How does a small protein hold on to a mostly helical surface where oily side chains lie beside charged ones? It has to cover the first kind without leaving the second short of partners. That is the problem posed by our target, the DNA-(apurinic or apyrimidinic site) lyase of Clostridium perfringens. All the structures and binding effects we discuss are computed, and none is measured.

Here is the target: MEEIEDLGVGFRAKYIIDAIKNVAEDTRNLEEIKSLSDDECHEGLKNFNGVGPKVSDCIMLFSMQKYSAFPVDVWVKRAMQFFYLAPDVSLPKIRAFGRNKFGDLSGFAQQYLFYYARENNIKID

And here is the starting minibinder: SIKIRKERSPYGKTIVIIVVELPNGLLVFVYDEDDKKPPGLVFFFAKNEEEADRIVSRYLRFHPQ

Computed backbone of the complex, before any changes:
Amino acid sequence: MEEIEDLGVGFRAKYIIDAIKNVAEDTRNLEEIKSLSDDECHEGLKNFNGVGPKVSDCIMLFSMQKYSAFPVDVWVKRAMQFFYLAPDVSLPKIRAFGRNKFGDLSGFAQQYLFYYARENNIKID
Amino acid sequence: SIKIRKERSPYGKTIVIIVVELPNGLLVFVYDEDDKKPPGLVFFFAKNEEEADRIVSRYLRFHPQ
Repeated sequence: MEEIEDLGVGFRAKYIIDAIKNVAEDTRNLEEIKSLSDDECHEGLKNFNGVGPKVSDCIMLFSMQKYSAFPVDVWVKRAMQFFYLAPDVSLPKIRAFGRNKFGDLSGFAQQYLFYYARENNIKID
Repeated sequence: SIKIRKERSPYGKTIVIIVVELPNGLLVFVYDEDDKKPPGLVFFFAKNEEEADRIVSRYLRFHPQ
């Protein structure tokens, strides 16, 4: 098996190695996380080294079919302010605002919002 | 096995993709080559390469970079 350090990935090597070990050493842990509710899955994935709230939402939305996930960065916050008059609050509070507004399909709403802004050349910043 | 490749995202970023083969599927890492803020990395679970390609394509197209 090739060493991750040999790929020239720099500071990311340890995050990649840690994730591989966690998944390879305990595949039941992954299946347990996938079976949890959306909120519990989100918290469970943050136990991986380097996985914060946004990354956890991305993993859930794009690879675990947890459609209430709402990945938030600065771009998404500004889009919520621009299109939906979201208050100027922290990213976790923007996530709550968005999930309350869009519900069980928040992830699809976020994808459409980004796609719509891109296709119509709307500069969010 | 471990495979690495680069793609140009729809938005002009050079994206590094690393696919790690595991007994029960694939672990797929994705990052912007120019992002220097640790951890600067996301990963996904896929059952095969076709699903991995679909996930990465959707992520790069429908998620802000």

The binder presents four strands, a helix and several loops. Each candidate is made from the best design so far, the incumbent, and compared with it.

## Candidate 1: F29H/Y59L

F29H/Y59L ranks worse than the start. In the binder's third strand, Phe29 covers the target's Ile16, Ala19 and Ile20, whereas the more polar histidine reaches only Ile16. In the binder's helix, leucine keeps Tyr59's contact with target Phe62 but loses Cys58. Either change could be responsible.

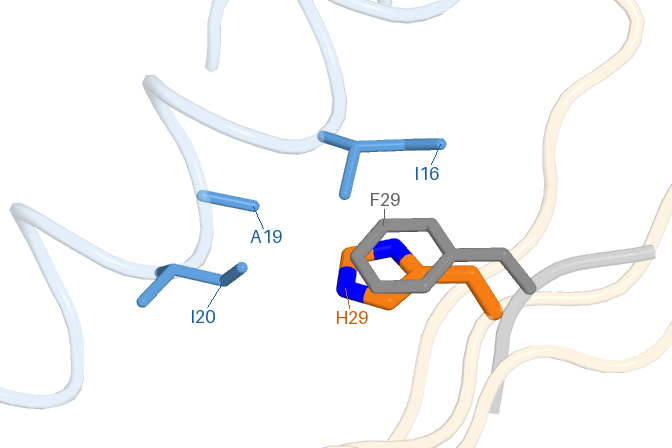
F29H beside target Ile16, Ala19 and Ile20, with the old side chain gray, the new one orange and the target's residues blue. These views use one predicted model apiece and draw its polar contacts as dashes; a bond that most other predictions lack is treated as absent in the text.

## Candidate 2: F29M

F29M is predicted to weaken binding. Methionine still reaches target Ile16 and Ile20 but misses Ala19. As in the previous candidate, the binder's Asp32 and Gly40 lose their backbone hydrogen bonds to target Arg12. The phenyl ring may help seat the neighboring backbone too.

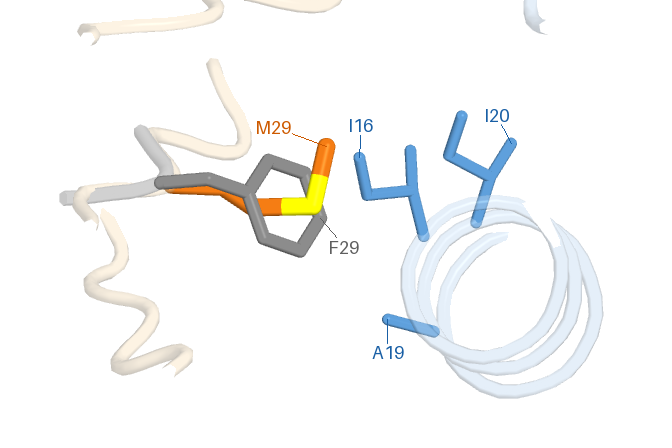
F29M with target Ile16, Ala19 and Ile20.

## Candidate 3: F62D

For F62D, in the binder's helix, the predicted effect is negative. The original ring lies against target Gln111 and Tyr115. Aspartate keeps Gln111 and meets the target's own Phe62, but gives up Tyr115. A small, charged group is probably a poor companion for these aromatic neighbors.

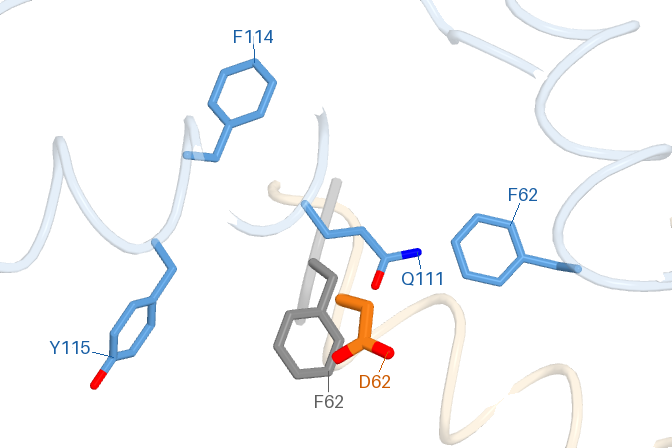
F62D among target Phe62, Gln111, Phe114 and Tyr115.

## Candidate 4: F62D/H63L

F62D/H63L also ranks worse. The binder's His63, just past the helix, hydrogen-bonds to target Lys54 and nestles against Cys58 and Phe62. Leucine cannot make that bond and merely brushes target Asp73 and Phe114. Since F62D is unfavorable alone, we cannot assign the leucine's share.

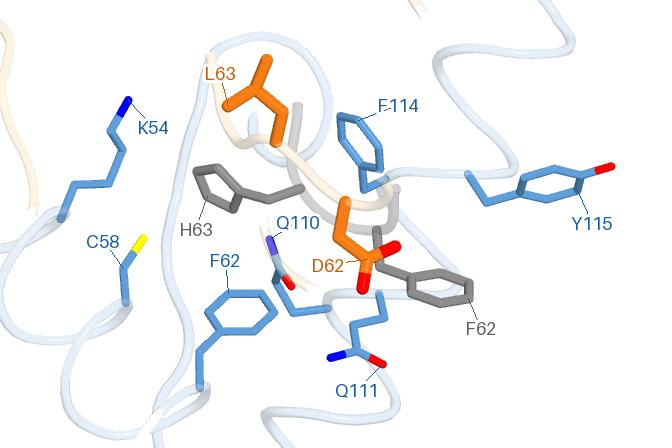
F62D/H63L with target Lys54, Cys58, Phe62, Gln111 and Tyr115.

## Candidate 5: Y11W

Y11W is predicted to be harmless, ranking about level with the incumbent. In this binder loop, either ring rests on target Phe114 and Arg118. The larger one finds no new partner, and we keep tyrosine.

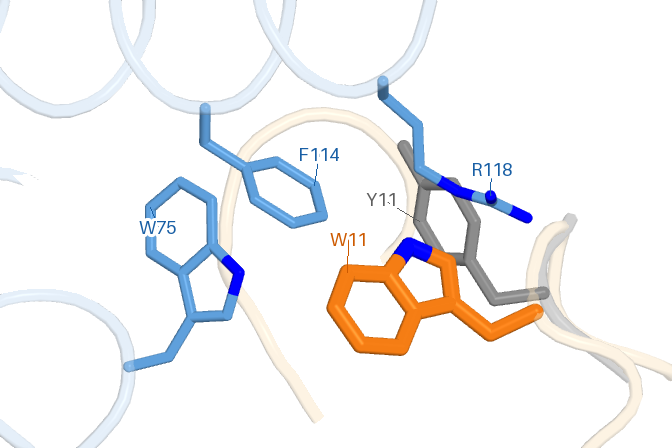
Y11W near target Trp75, Phe114 and Arg118.

## Candidate 6: K37W/F43Y

K37W/F43Y is predicted to be harmful. Binder loop position 37 only grazes target Phe11 with either residue. On the fourth strand, binder Phe43 sits among target Ala19, Phe48, Val51 and Ile59. Tyrosine gains a hydrogen bond to the backbone of target Asn49 but loses Phe48 and Ile59. That exchange is the likelier cause, though it is not isolated.

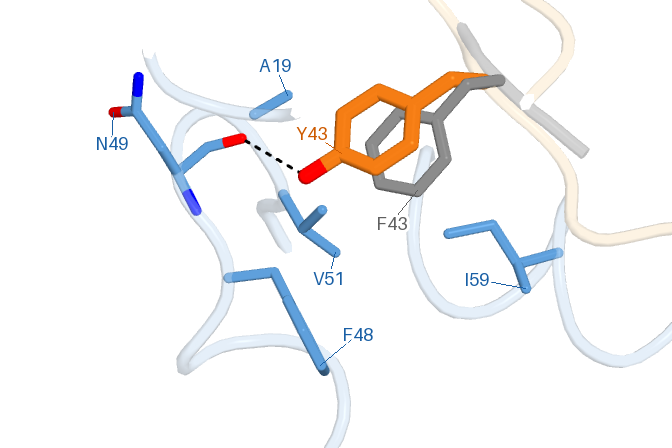
F43Y with target Ala19, Phe48, Asn49, Val51 and Ile59.

## Candidate 7: F62M

With F62M, the design ranks worse. Methionine preserves the contacts with target Gln111 and Tyr115 and adds target Phe62, so the local partners do not explain the result. Taken with the aspartate, it suggests that a flat, rigid ring matters here.

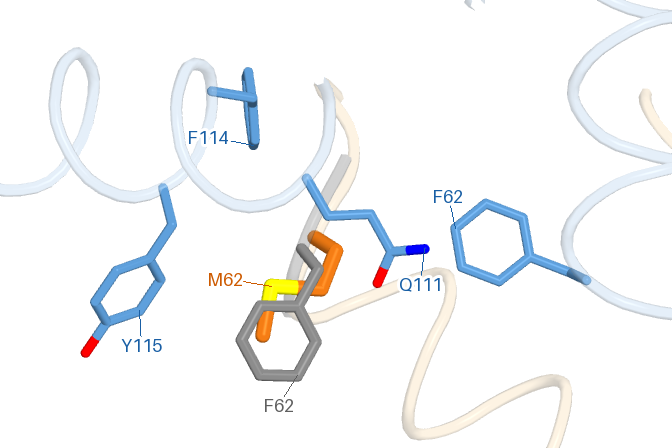
F62M among target Phe62, Gln111, Phe114 and Tyr115.

## Candidate 8: I4Y/L22A

I4Y/L22A is predicted to strengthen binding and becomes the incumbent. On the binder's first strand, tyrosine takes over isoleucine's contact with target Leu7. At loop position 22, alanine nearly lets go of target Val23, which binder Leu27 now touches and binder Phe45 leaves. These contacts offer no clear explanation, and neither change can claim the credit alone.

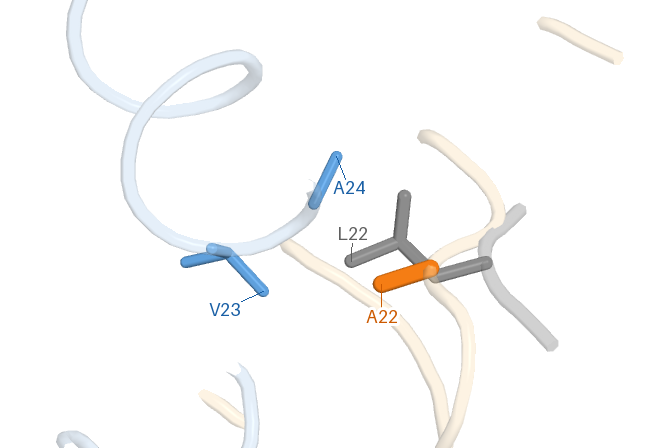
L22A beside target Val23 and Ala24.

## Candidate 9: F43L

The predicted effect of F43L is negative. Leucine retains target Ile59 but falls short of Ala19, Phe48 and Val51. Remember that tyrosine also lost Phe48. This pocket seems to suit a full ring with no polar tip.

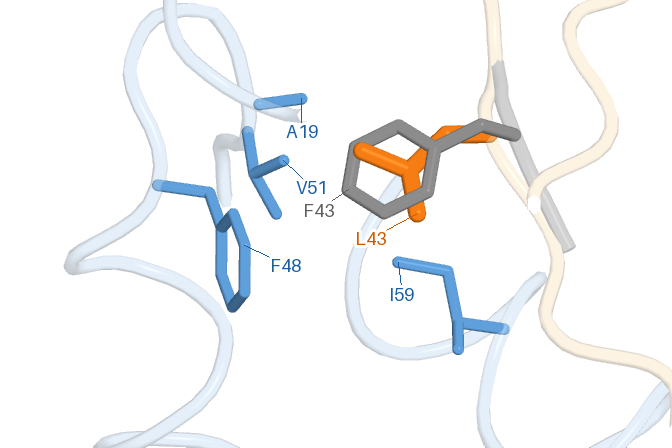
F43L with target Ala19, Phe48, Val51 and Ile59.

## Candidate 10: F62N/H63F

F62N/H63F ranks below the incumbent. Asparagine, like aspartate, loses target Tyr115. In the incumbent, binder His63 hydrogen-bonds to both Lys54 and Gln110 of the target. Phenylalanine occupies much the same space but can form neither bond. Both losses plausibly contribute.

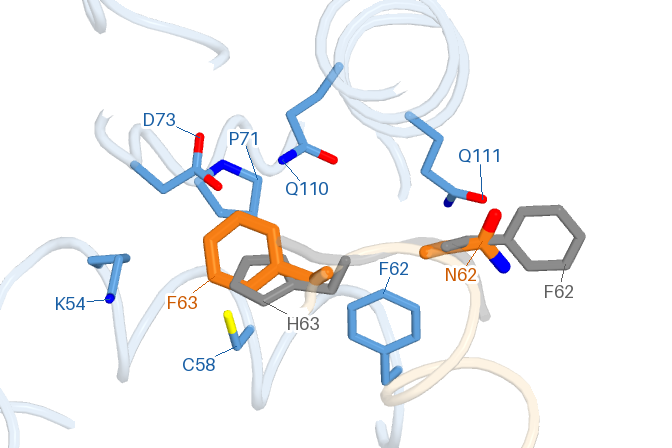
F62N/H63F with target Lys54, Cys58, Phe62, Gln110 and Gln111.

## Candidate 11: F45D/H63W

F45D/H63W is predicted to weaken binding. On the fourth strand, binder Phe45 lies against target Leu30, Ile59 and Met64. Aspartate keeps only Leu30 of these, forming a salt bridge with target Lys34 but approaching the like-charged Glu31. Tryptophan spreads over more of the target than His63, yet lacks its hydrogen bonds. The new contacts apparently fail to repay the combined losses.

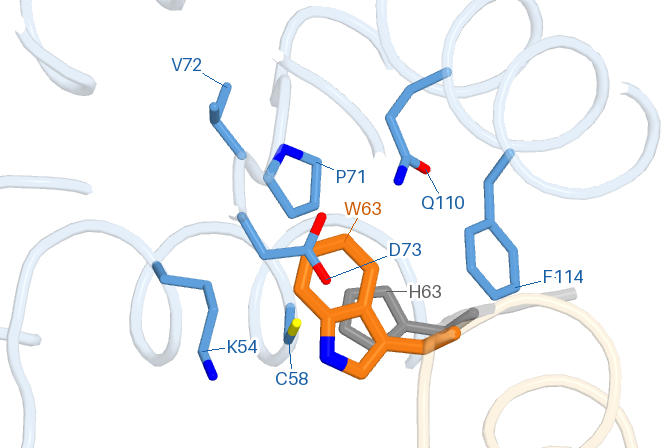
H63W with target Lys54, Cys58, Pro71, Val72, Asp73 and Gln110.

## Candidate 12: P38V/P39V

P38V/P39V ranks worse. In this binder loop, Pro38 touches target Phe11, and Pro39 touches Tyr15 and Gly50. Val38 moves to Tyr15, Val39 finds no lasting partner, and the binder shifts on the target. Proline restricts the backbone, so the pair may hold the loop in shape.

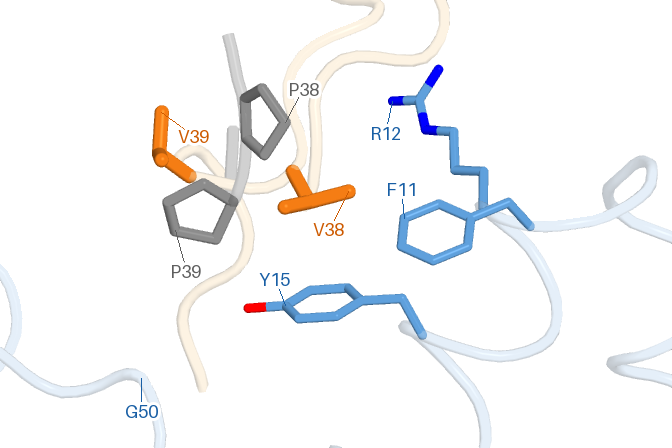
P38V/P39V near target Phe11, Arg12, Tyr15 and Gly50.

## Candidate 13: L27M

L27M is predicted to be helpful, and we carry it forward. On the binder's third strand, Leu27 touches target Ile20 and Val23. Methionine keeps both and adds Ala19, while binder Phe45 regains Val23. A longer, unbranched side chain probably fits this nonpolar helix face more closely.

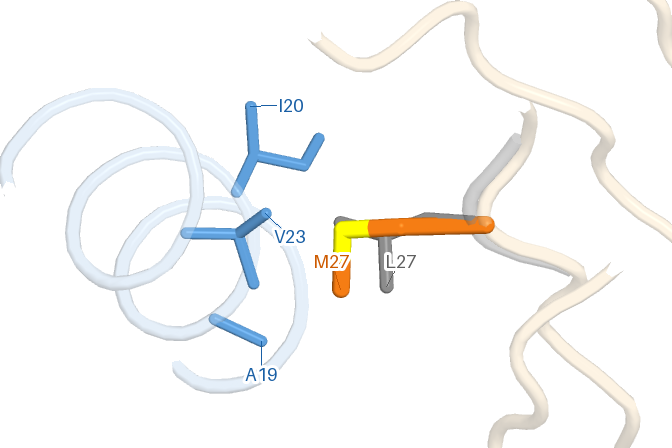
L27M against target Ala19, Ile20 and Val23.

## Candidate 14: Y59E/H63F

Y59E/H63F ranks far worse. Glutamate scarcely reaches target Phe62, on which binder Tyr59 rests. Phenylalanine loses His63's hydrogen bonds and this time leaves its site, just skimming target Phe114. Binder Phe44 also loses target Ile59 and Ser63, suggesting that together the changes loosen the surrounding interface.

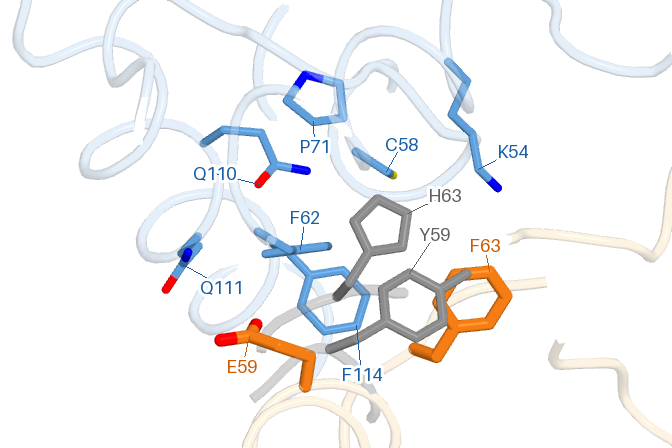
Y59E/H63F with target Lys54, Cys58, Phe62, Gln110 and Phe114.

## Candidate 15: M27S

M27S is predicted to weaken binding greatly. Small, polar serine abandons target Ala19 and Ile20 and hardly meets Val23. Farther away, binder Arg58 loses its hydrogen bond to the backbone of target Phe62, and binder His63 loses its bond to Lys54. Filling this spot may steady the wider interface.

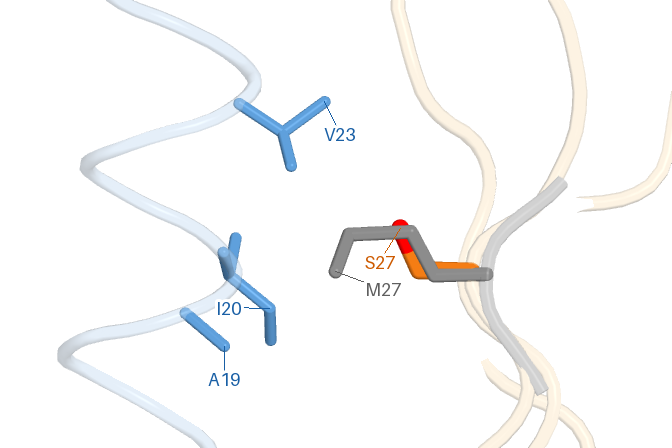
M27S against target Ala19, Ile20 and Val23.

## Candidate 16: K36M

K36M leaves the ranking about where it is. Lysine and methionine alike make only glancing contact with target Phe11 from this binder loop, which probably explains the indifference. The incumbent stays.

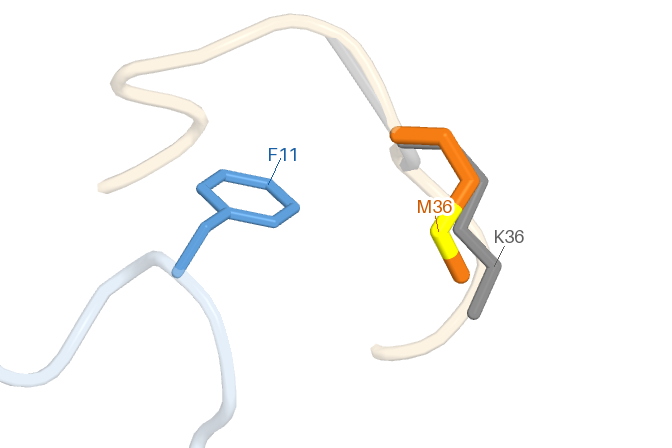
K36M near target Phe11.

## What this target wants

The best design is candidate 13, which carries I4Y/L22A/L27M. It ranks far better than the start, and its interface is predicted with confidence.

Its sequence is: SIKYRKERSPYGKTIVIIVVEAPNGLMVFVYDEDDKKPPGLVFFFAKNEEEADRIVSRYLRFHPQ

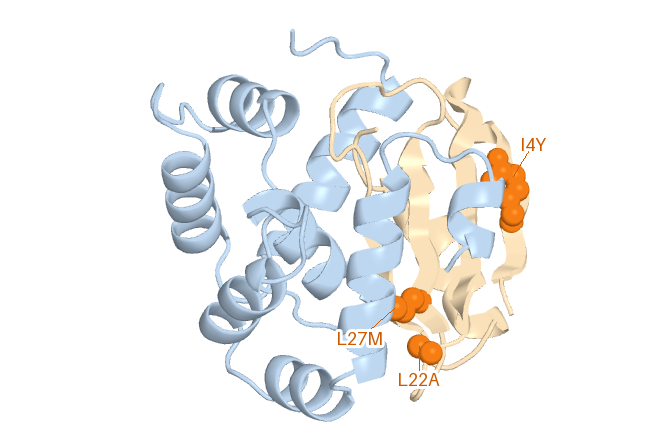
The final complex, with the target pale blue, the binder pale orange and the side chains that differ from the start as orange spheres.

The predictions favor a well-filled nonpolar face on the binder's strands. That means methionine at 27 and phenylalanine at 29 against the target helix bearing Ala19 and Ile20, and phenylalanine at 43 in the pocket by target Phe48. In the binder's helix, they favor phenylalanine at 62, against target Tyr115.

Evidence from paired changes is less direct. It supports Tyr4 with Ala22, and keeping the binder's Pro38, Pro39, Phe45 and Tyr59, along with His63 for its hydrogen bonds to target Lys54 and Gln110. Binder position 11 accepts either aromatic tried, and position 36 accepts lysine or methionine.

What the predictions discourage is putting small or polar side chains on the oily patches, or trading a well-seated ring for a flexible chain. In these models, a new hydrogen bond or salt bridge is no assurance of a better design when nonpolar packing is lost along with it.